# Sequence changes in a minibinder against a putative cell wall hydrolase

Target, a putative cell wall hydrolase from a viral metagenome: MLQPGTILADELDDISVAKTIAGEAIGEGYVGMYAVACVIQNRMIKSSMSKRPILRPVEVTRVGFYGKDNKVALRGYLKAKKALLKLVYTLNRLELKDITGGATHFENVEAYGRPRWSKNMIITCKIGRHTFFKIRERS

Starting binder: ELFVEKIGNIIIFIANFDGELQVLIRDSKTGEIFTFEQDNVDGDDFTVDIETKKDGDKTIITVTVTYTVNGEDKTVTVTVTDDDDDQ

All structures and effects of sequence changes were inferred from predictions rather than measured.

## The first three strands

Step 1 made F13Y/Q22L, and predicted binding was severely impaired. In the parent (the best design so far, here the starting binder), Phe13 lay against the target's Tyr30, Val31, Tyr34 and Ile99, while Gln22 hydrogen-bonded to the target backbone at Glu28, Tyr30 and Val31. The variant had no reliable bound structure. Leucine cannot form those side-chain bonds, and tyrosine may have pushed a hydroxyl into a nonpolar patch.

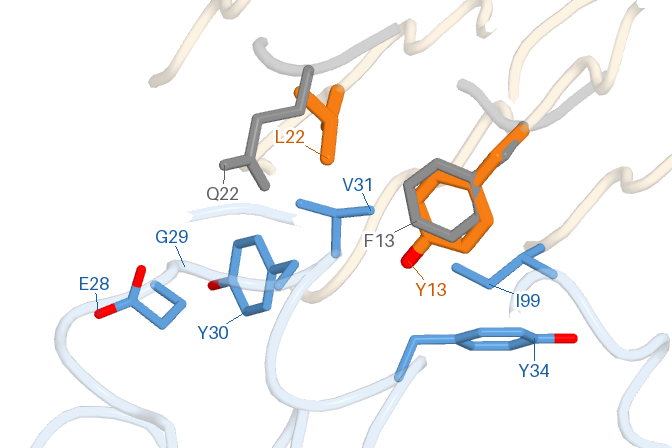
F13Y/Q22L beside target Tyr30, Val31, Tyr34 and Ile99, with old side chains in gray, new ones in orange and target residues in blue. Here and below, any dashes link polar atoms that lie close in one sampled model; the description keeps to bonds found in a majority of the models.

With L2I/E20D in step 2, modelled binding deteriorated. Binder Leu2 had reached both Tyr30 and Tyr34 of the target, but isoleucine, which branches closer to the backbone, reached only Tyr30. Position 20 grazed target Gly29 before and after, so the lost aromatic contact seemed the likelier cause, and a new contact between binder Phe17 and target Ala80 did not offset it.

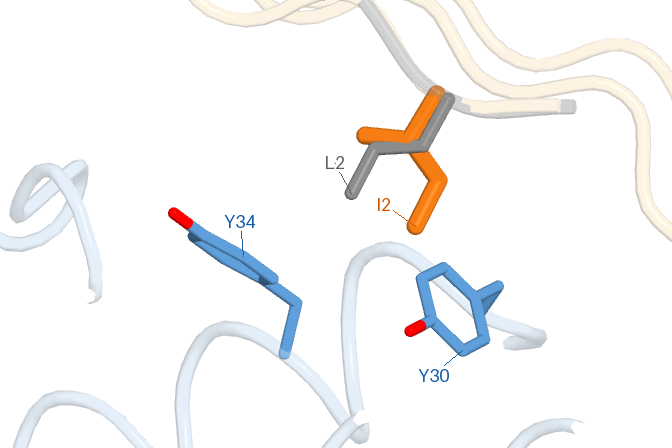
L2I beside target Tyr30 and Tyr34.

Step 3, F13W/R26M, sent predicted binding far below the parent's. No dependable pose emerged. Tryptophan may have been too large for the patch that Phe13 occupied, and methionine could not replace the hydrogen bond from binder Arg26 to the backbone of target Thr124.

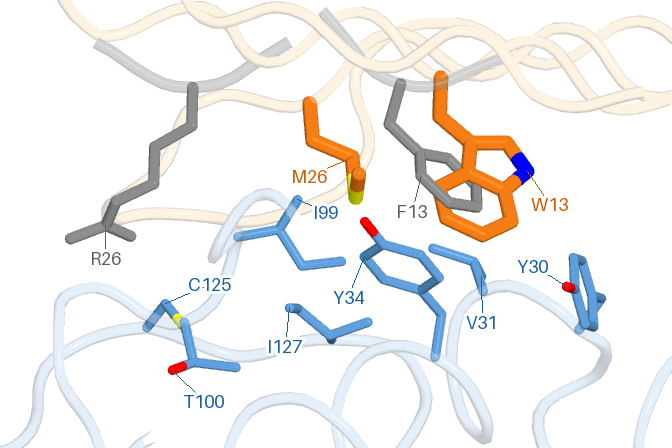
F13W/R26M with target Tyr30, Val31, Tyr34, Ile99, Cys125 and Ile127.

Under V4A/E5Q in step 4, expected binding was greatly impaired. Binder Val4 had rested on target Tyr34 and Lys97, with a backbone hydrogen bond to the latter, and Glu5 had formed a salt bridge with the same lysine. The variant could not be placed with confidence. Less nonpolar surface and the loss of a negative charge may together have loosened the first strand.

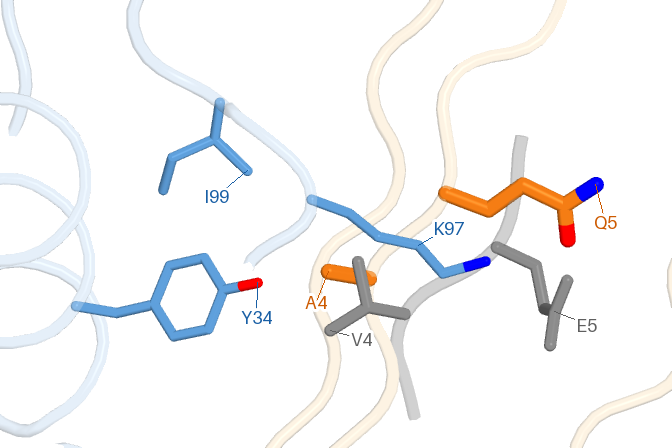
V4A/E5Q near target Tyr34, Lys97 and Ile99.

## The second strand and the loops

For N16A/N40D in step 5, the prediction was that binding improved, and this variant became the parent. Neither position made steady contact with the target, before or after. Binder Phe17 gained a contact with target Ala80, but it had also done so in step 2, so the contacts did not clearly explain the gain.

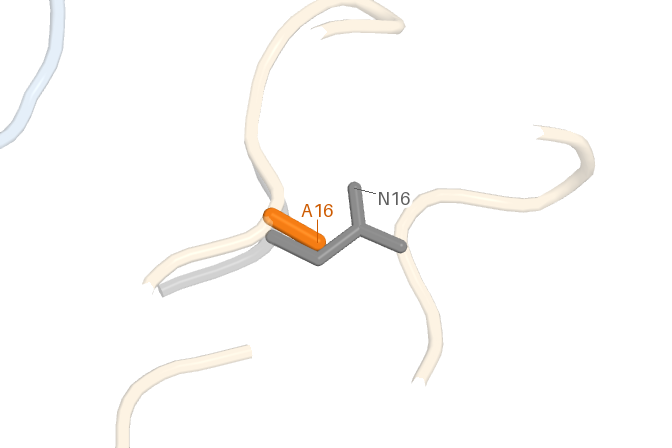
N16A, with no target residue close enough to be drawn.

Step 6, F17W/Q22I, put computed binding far below the parent's. Binder Phe17 had lain against target Tyr30, Ala80 and Ala83, and tryptophan traded Ala83 for Ile26 and Lys79. Ile22 kept only a contact with target Val31, losing all of glutamine's hydrogen bonds, and binder Ala15 came away from target Tyr30. The wider reach of the new ring evidently did not compensate, and may itself have been a poor fit.

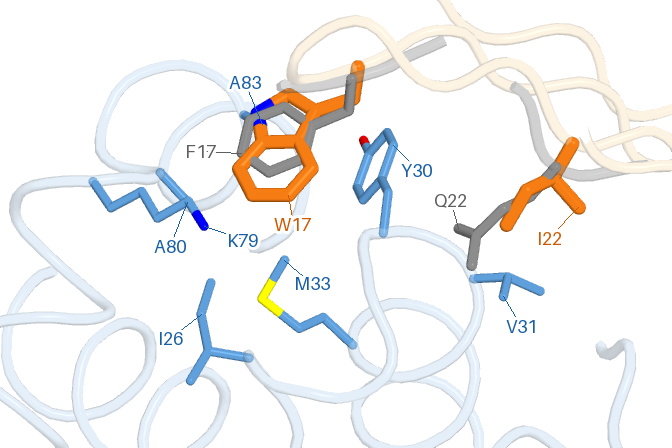
F17W/Q22I among target Ile26, Tyr30, Val31, Lys79, Ala80 and Ala83.

Predicted binding improved under E1M/S28E in step 7, and both changes were carried forward. Position 1 had no stable target contact with either residue. The binder's new Glu28 only brushed target Asp98, which carries the same charge, so the contacts offered no explanation.

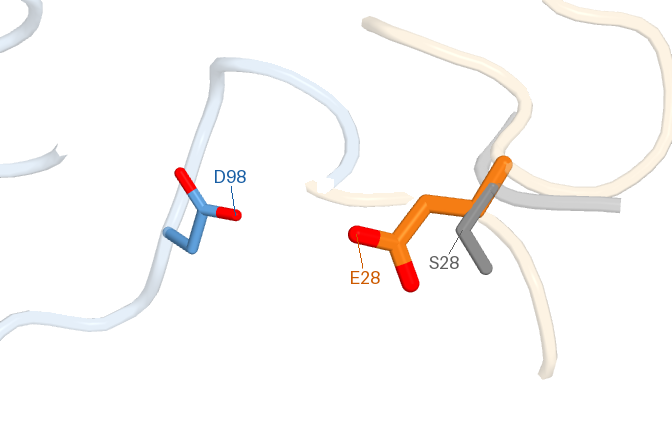
S28E near target Asp98.

With I11Y/D18T in step 8, modelled binding deteriorated sharply. In the parent, Ile11 sat lightly against the target loop of Lys97, Asp98 and Ile99, and Asp18 formed a salt bridge with target Lys79. No reliable complex was obtained for the variant. Threonine removed the charge pairing, and tyrosine may have crowded the loop.

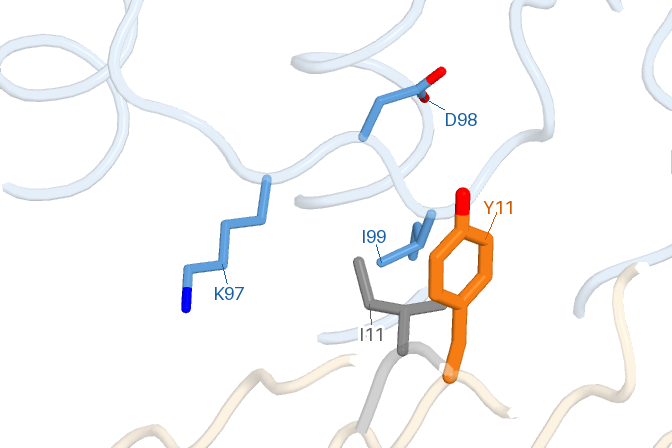
I11Y beside target Lys97, Asp98 and Ile99.

Step 9, F17D/R26K, left predicted binding far below the parent's. The binding pose became uncertain. Aspartate put a charge where the Phe17 ring had met target Tyr30 and two alanines, a probable penalty. Lysine kept the charge of binder Arg26, but its shorter side chain may not have reproduced the hydrogen bond to target Thr124.

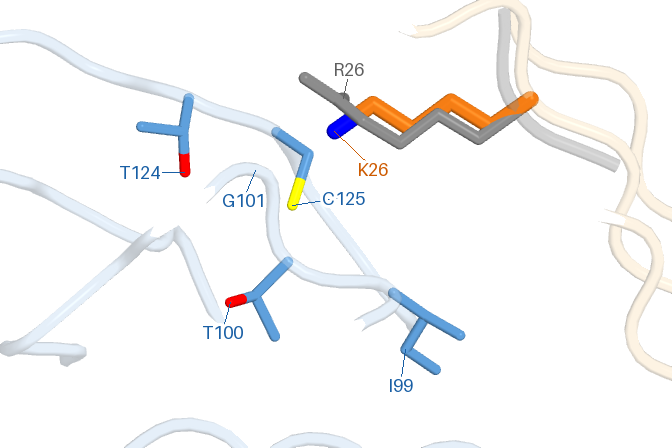
R26K near target Ile99, Gly101, Thr124 and Cys125.

Expected binding was heavily impaired under F17I/Q22K in step 10. The variant had no trustworthy pose. Isoleucine kept position 17 nonpolar but lacked a flat ring to lay against target Tyr30. Lysine can only donate hydrogen bonds, whereas the Gln22 amide can both donate and accept them, which probably suited the exposed target backbone.

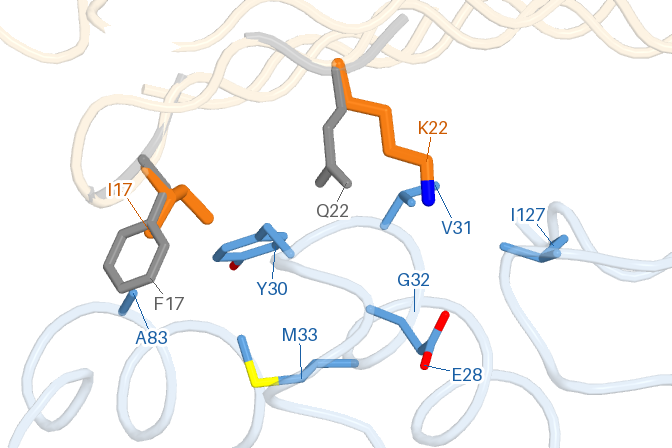
Q22K/F17I laid onto the parent's pose, with target Glu28, Tyr30, Val31, Met33 and Ala83.

For I11W/F17W in step 11, computed binding deteriorated markedly. Contacts nevertheless grew: Trp11 pressed on the target loop from Lys97 to Ile99, which isoleucine had only skimmed, and Trp17 met target Ile26, Tyr30, Met33, Lys79 and Ala80. Binder Arg26 also reached target Cys125. The contacts did not account for the decline, though one or both rings may have been too bulky to settle well.

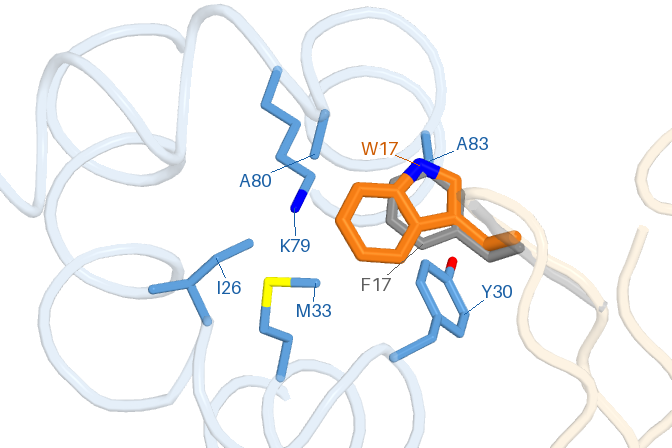
F17W among target Ile26, Tyr30, Met33, Lys79, Ala80 and Ala83.

## The first and third strands and their neighbors

Step 12, L2Q/E5K, brought predicted binding down relative to the parent. Binder Gln2 stayed on target Tyr30 and hydrogen-bonded to it, but lost Tyr34, as isoleucine had in step 2. Reversing the charge at position 5 ended the salt bridge with target Lys97, and the backbone bond from binder Val4 to that lysine also disappeared. The one new hydrogen bond apparently could not make up for these losses.

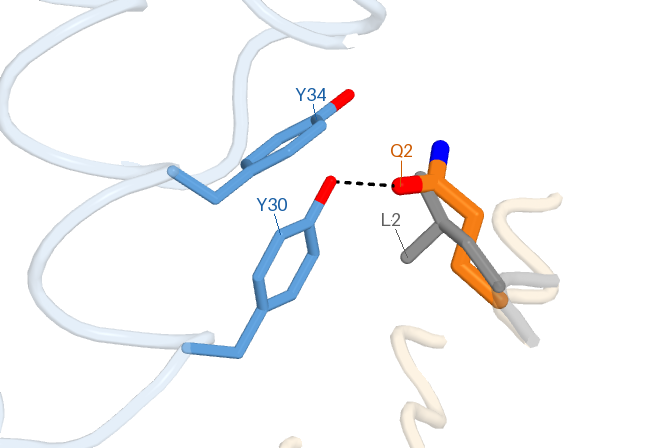
L2Q beside target Tyr30 and Tyr34.

Modelled binding was strongly impaired under R26L/E28Q in step 13. Binder Leu26 lay against target Cys125 but gave up arginine's hydrogen bond to Thr124. Position 28 merely swapped a glancing contact with target Asp98 for one with Gly101, and binder Val4 left target Tyr34. The missing hydrogen bond was a plausible cause, although it was not tested alone.

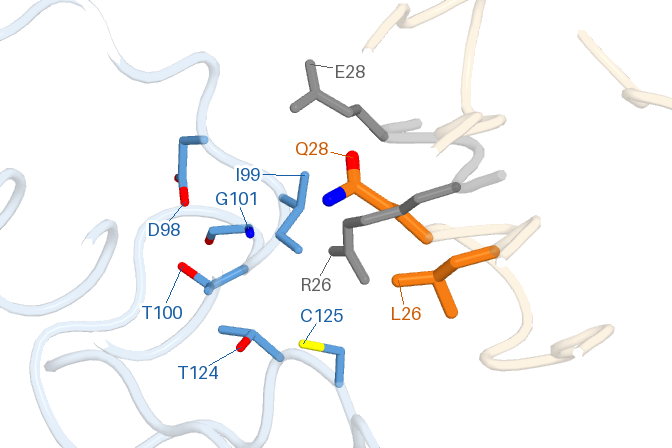
R26L/E28Q near target Asp98, Gly101, Thr124 and Cys125.

With A15G/L24F in step 14, predicted binding improved, and the variant became the parent. Binder Leu24 had touched target Val31 and Ile127, and phenylalanine reached Ile99 as well, spanning three nonpolar side chains. Glycine at position 15 nearly gave up alanine's contact with target Tyr30, while binder Phe17 exchanged target Ala83 for Met33 and Lys79. Fuller packing at 24, a reseated Phe17, or both could have been responsible.

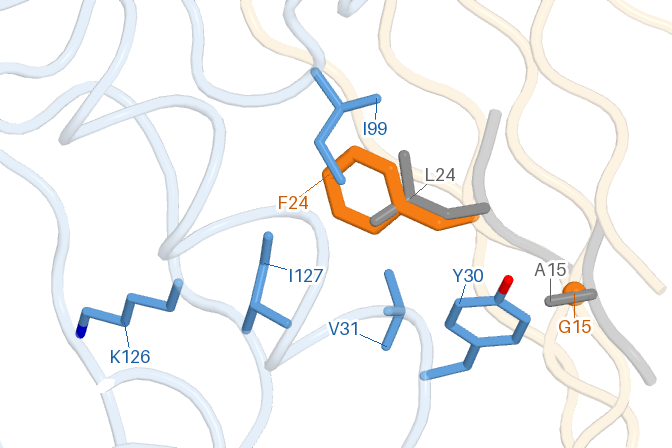
L24F/A15G with target Tyr30, Val31, Ile99 and Ile127.

Step 15, F13I/Q22W, dropped expected binding far below the parent's. No credible bound arrangement remained. Isoleucine probably covered the target patch between Tyr30 and Ile99 less well than Phe13 had. Tryptophan placed a bulky ring where the slender Gln22 had bonded to the target backbone.

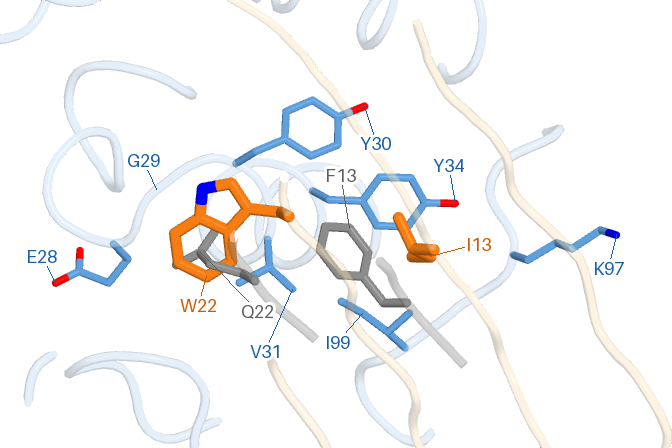
Q22W/F13I with target Glu28, Tyr30, Val31, Tyr34 and Ile99.

Under V4Q/R26G in step 16, computed binding was severely impaired. The variant's position on the target was unresolved. Glutamine put a polar group where binder Val4 had met target Tyr34, and glycine removed the side chain that bonded to target Thr124. Glycine also tends to destabilize strands, which may have contributed.

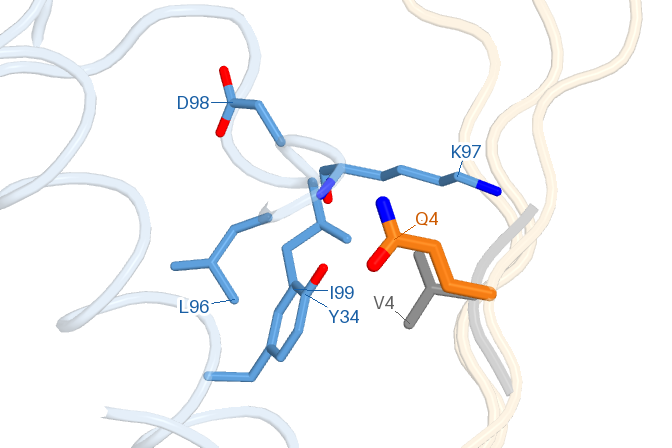
V4Q laid onto the parent's pose, near target Tyr34, Lys97 and Ile99.

For F24Q/R26Y in step 17, predicted binding deteriorated steeply. The binder shifted on the target. Gln24 lost Ile99 and Ile127, instead contacting target Tyr30 and Val31 and bonding to the Tyr30 backbone. Tyr26 lay on target Val31 and Ile127 and bonded to the backbone of Gly128 rather than Thr124. Binder Phe17 and Asp18 picked up target Lys86 and Lys82, respectively, while Leu2, Phe13 and Phe17 each lost a contact. The new polar pairings seemed a poor exchange for the original nonpolar packing.

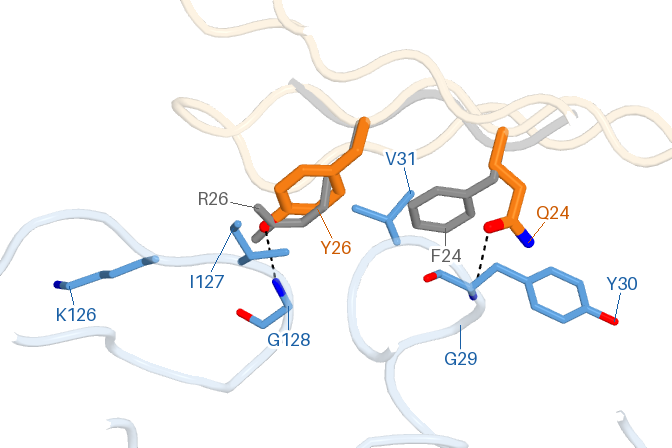
R26Y/F24Q with the parent laid onto the new pose, near target Tyr30, Val31, Ile127 and Gly128.

## The resulting complex

The best design came from step 14 and carried E1M/A15G/N16A/L24F/S28E/N40D. Its modelled interface was confident, and its predicted binding was far better than that of the starting binder.

Final binder: MLFVEKIGNIIIFIGAFDGELQVFIRDEKTGEIFTFEQDDVDGDDFTVDIETKKDGDKTIITVTVTYTVNGEDKTVTVTVTDDDDDQ

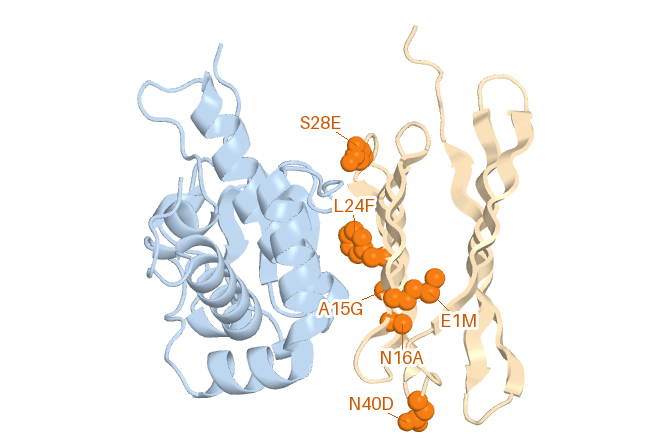
The final complex, with the target in pale blue, the binder in pale orange and the side chains that differ from the start as orange spheres.

## What the target wants from a binder

Because every step combined two changes, the preferences at single positions remain inferences. The predictions favored a nonpolar center with three binder phenylalanines: Phe13 on target Tyr30, Val31, Tyr34 and Ile99; Phe17 between the target's Tyr30 and Ala80 helices; and Phe24 across target Val31, Ile99 and Ile127. Leu2 and Val4 extended this surface over target Tyr34, and the modestly sized Ile11 met target Ile99.

Around that center, the predictions favored specific polar partners: glutamine at binder position 22 for the target backbone at Glu28, Tyr30 and Val31, and arginine at 26 for the backbone of Thr124. Every variant that replaced either fared far worse, even with lysine at 26. Acidic side chains at binder positions 5 and 18 matched target Lys97 and Lys79.

The predictions argued against removing those charges, placing larger aromatics at 11, 13 or 17, substituting isoleucine at 2, 13 or 17, or putting polar side chains on the nonpolar patches. Extra contacts alone did not ensure better predicted binding, and the gains came from variants that left the polar partners, Phe13 and Phe17 in place.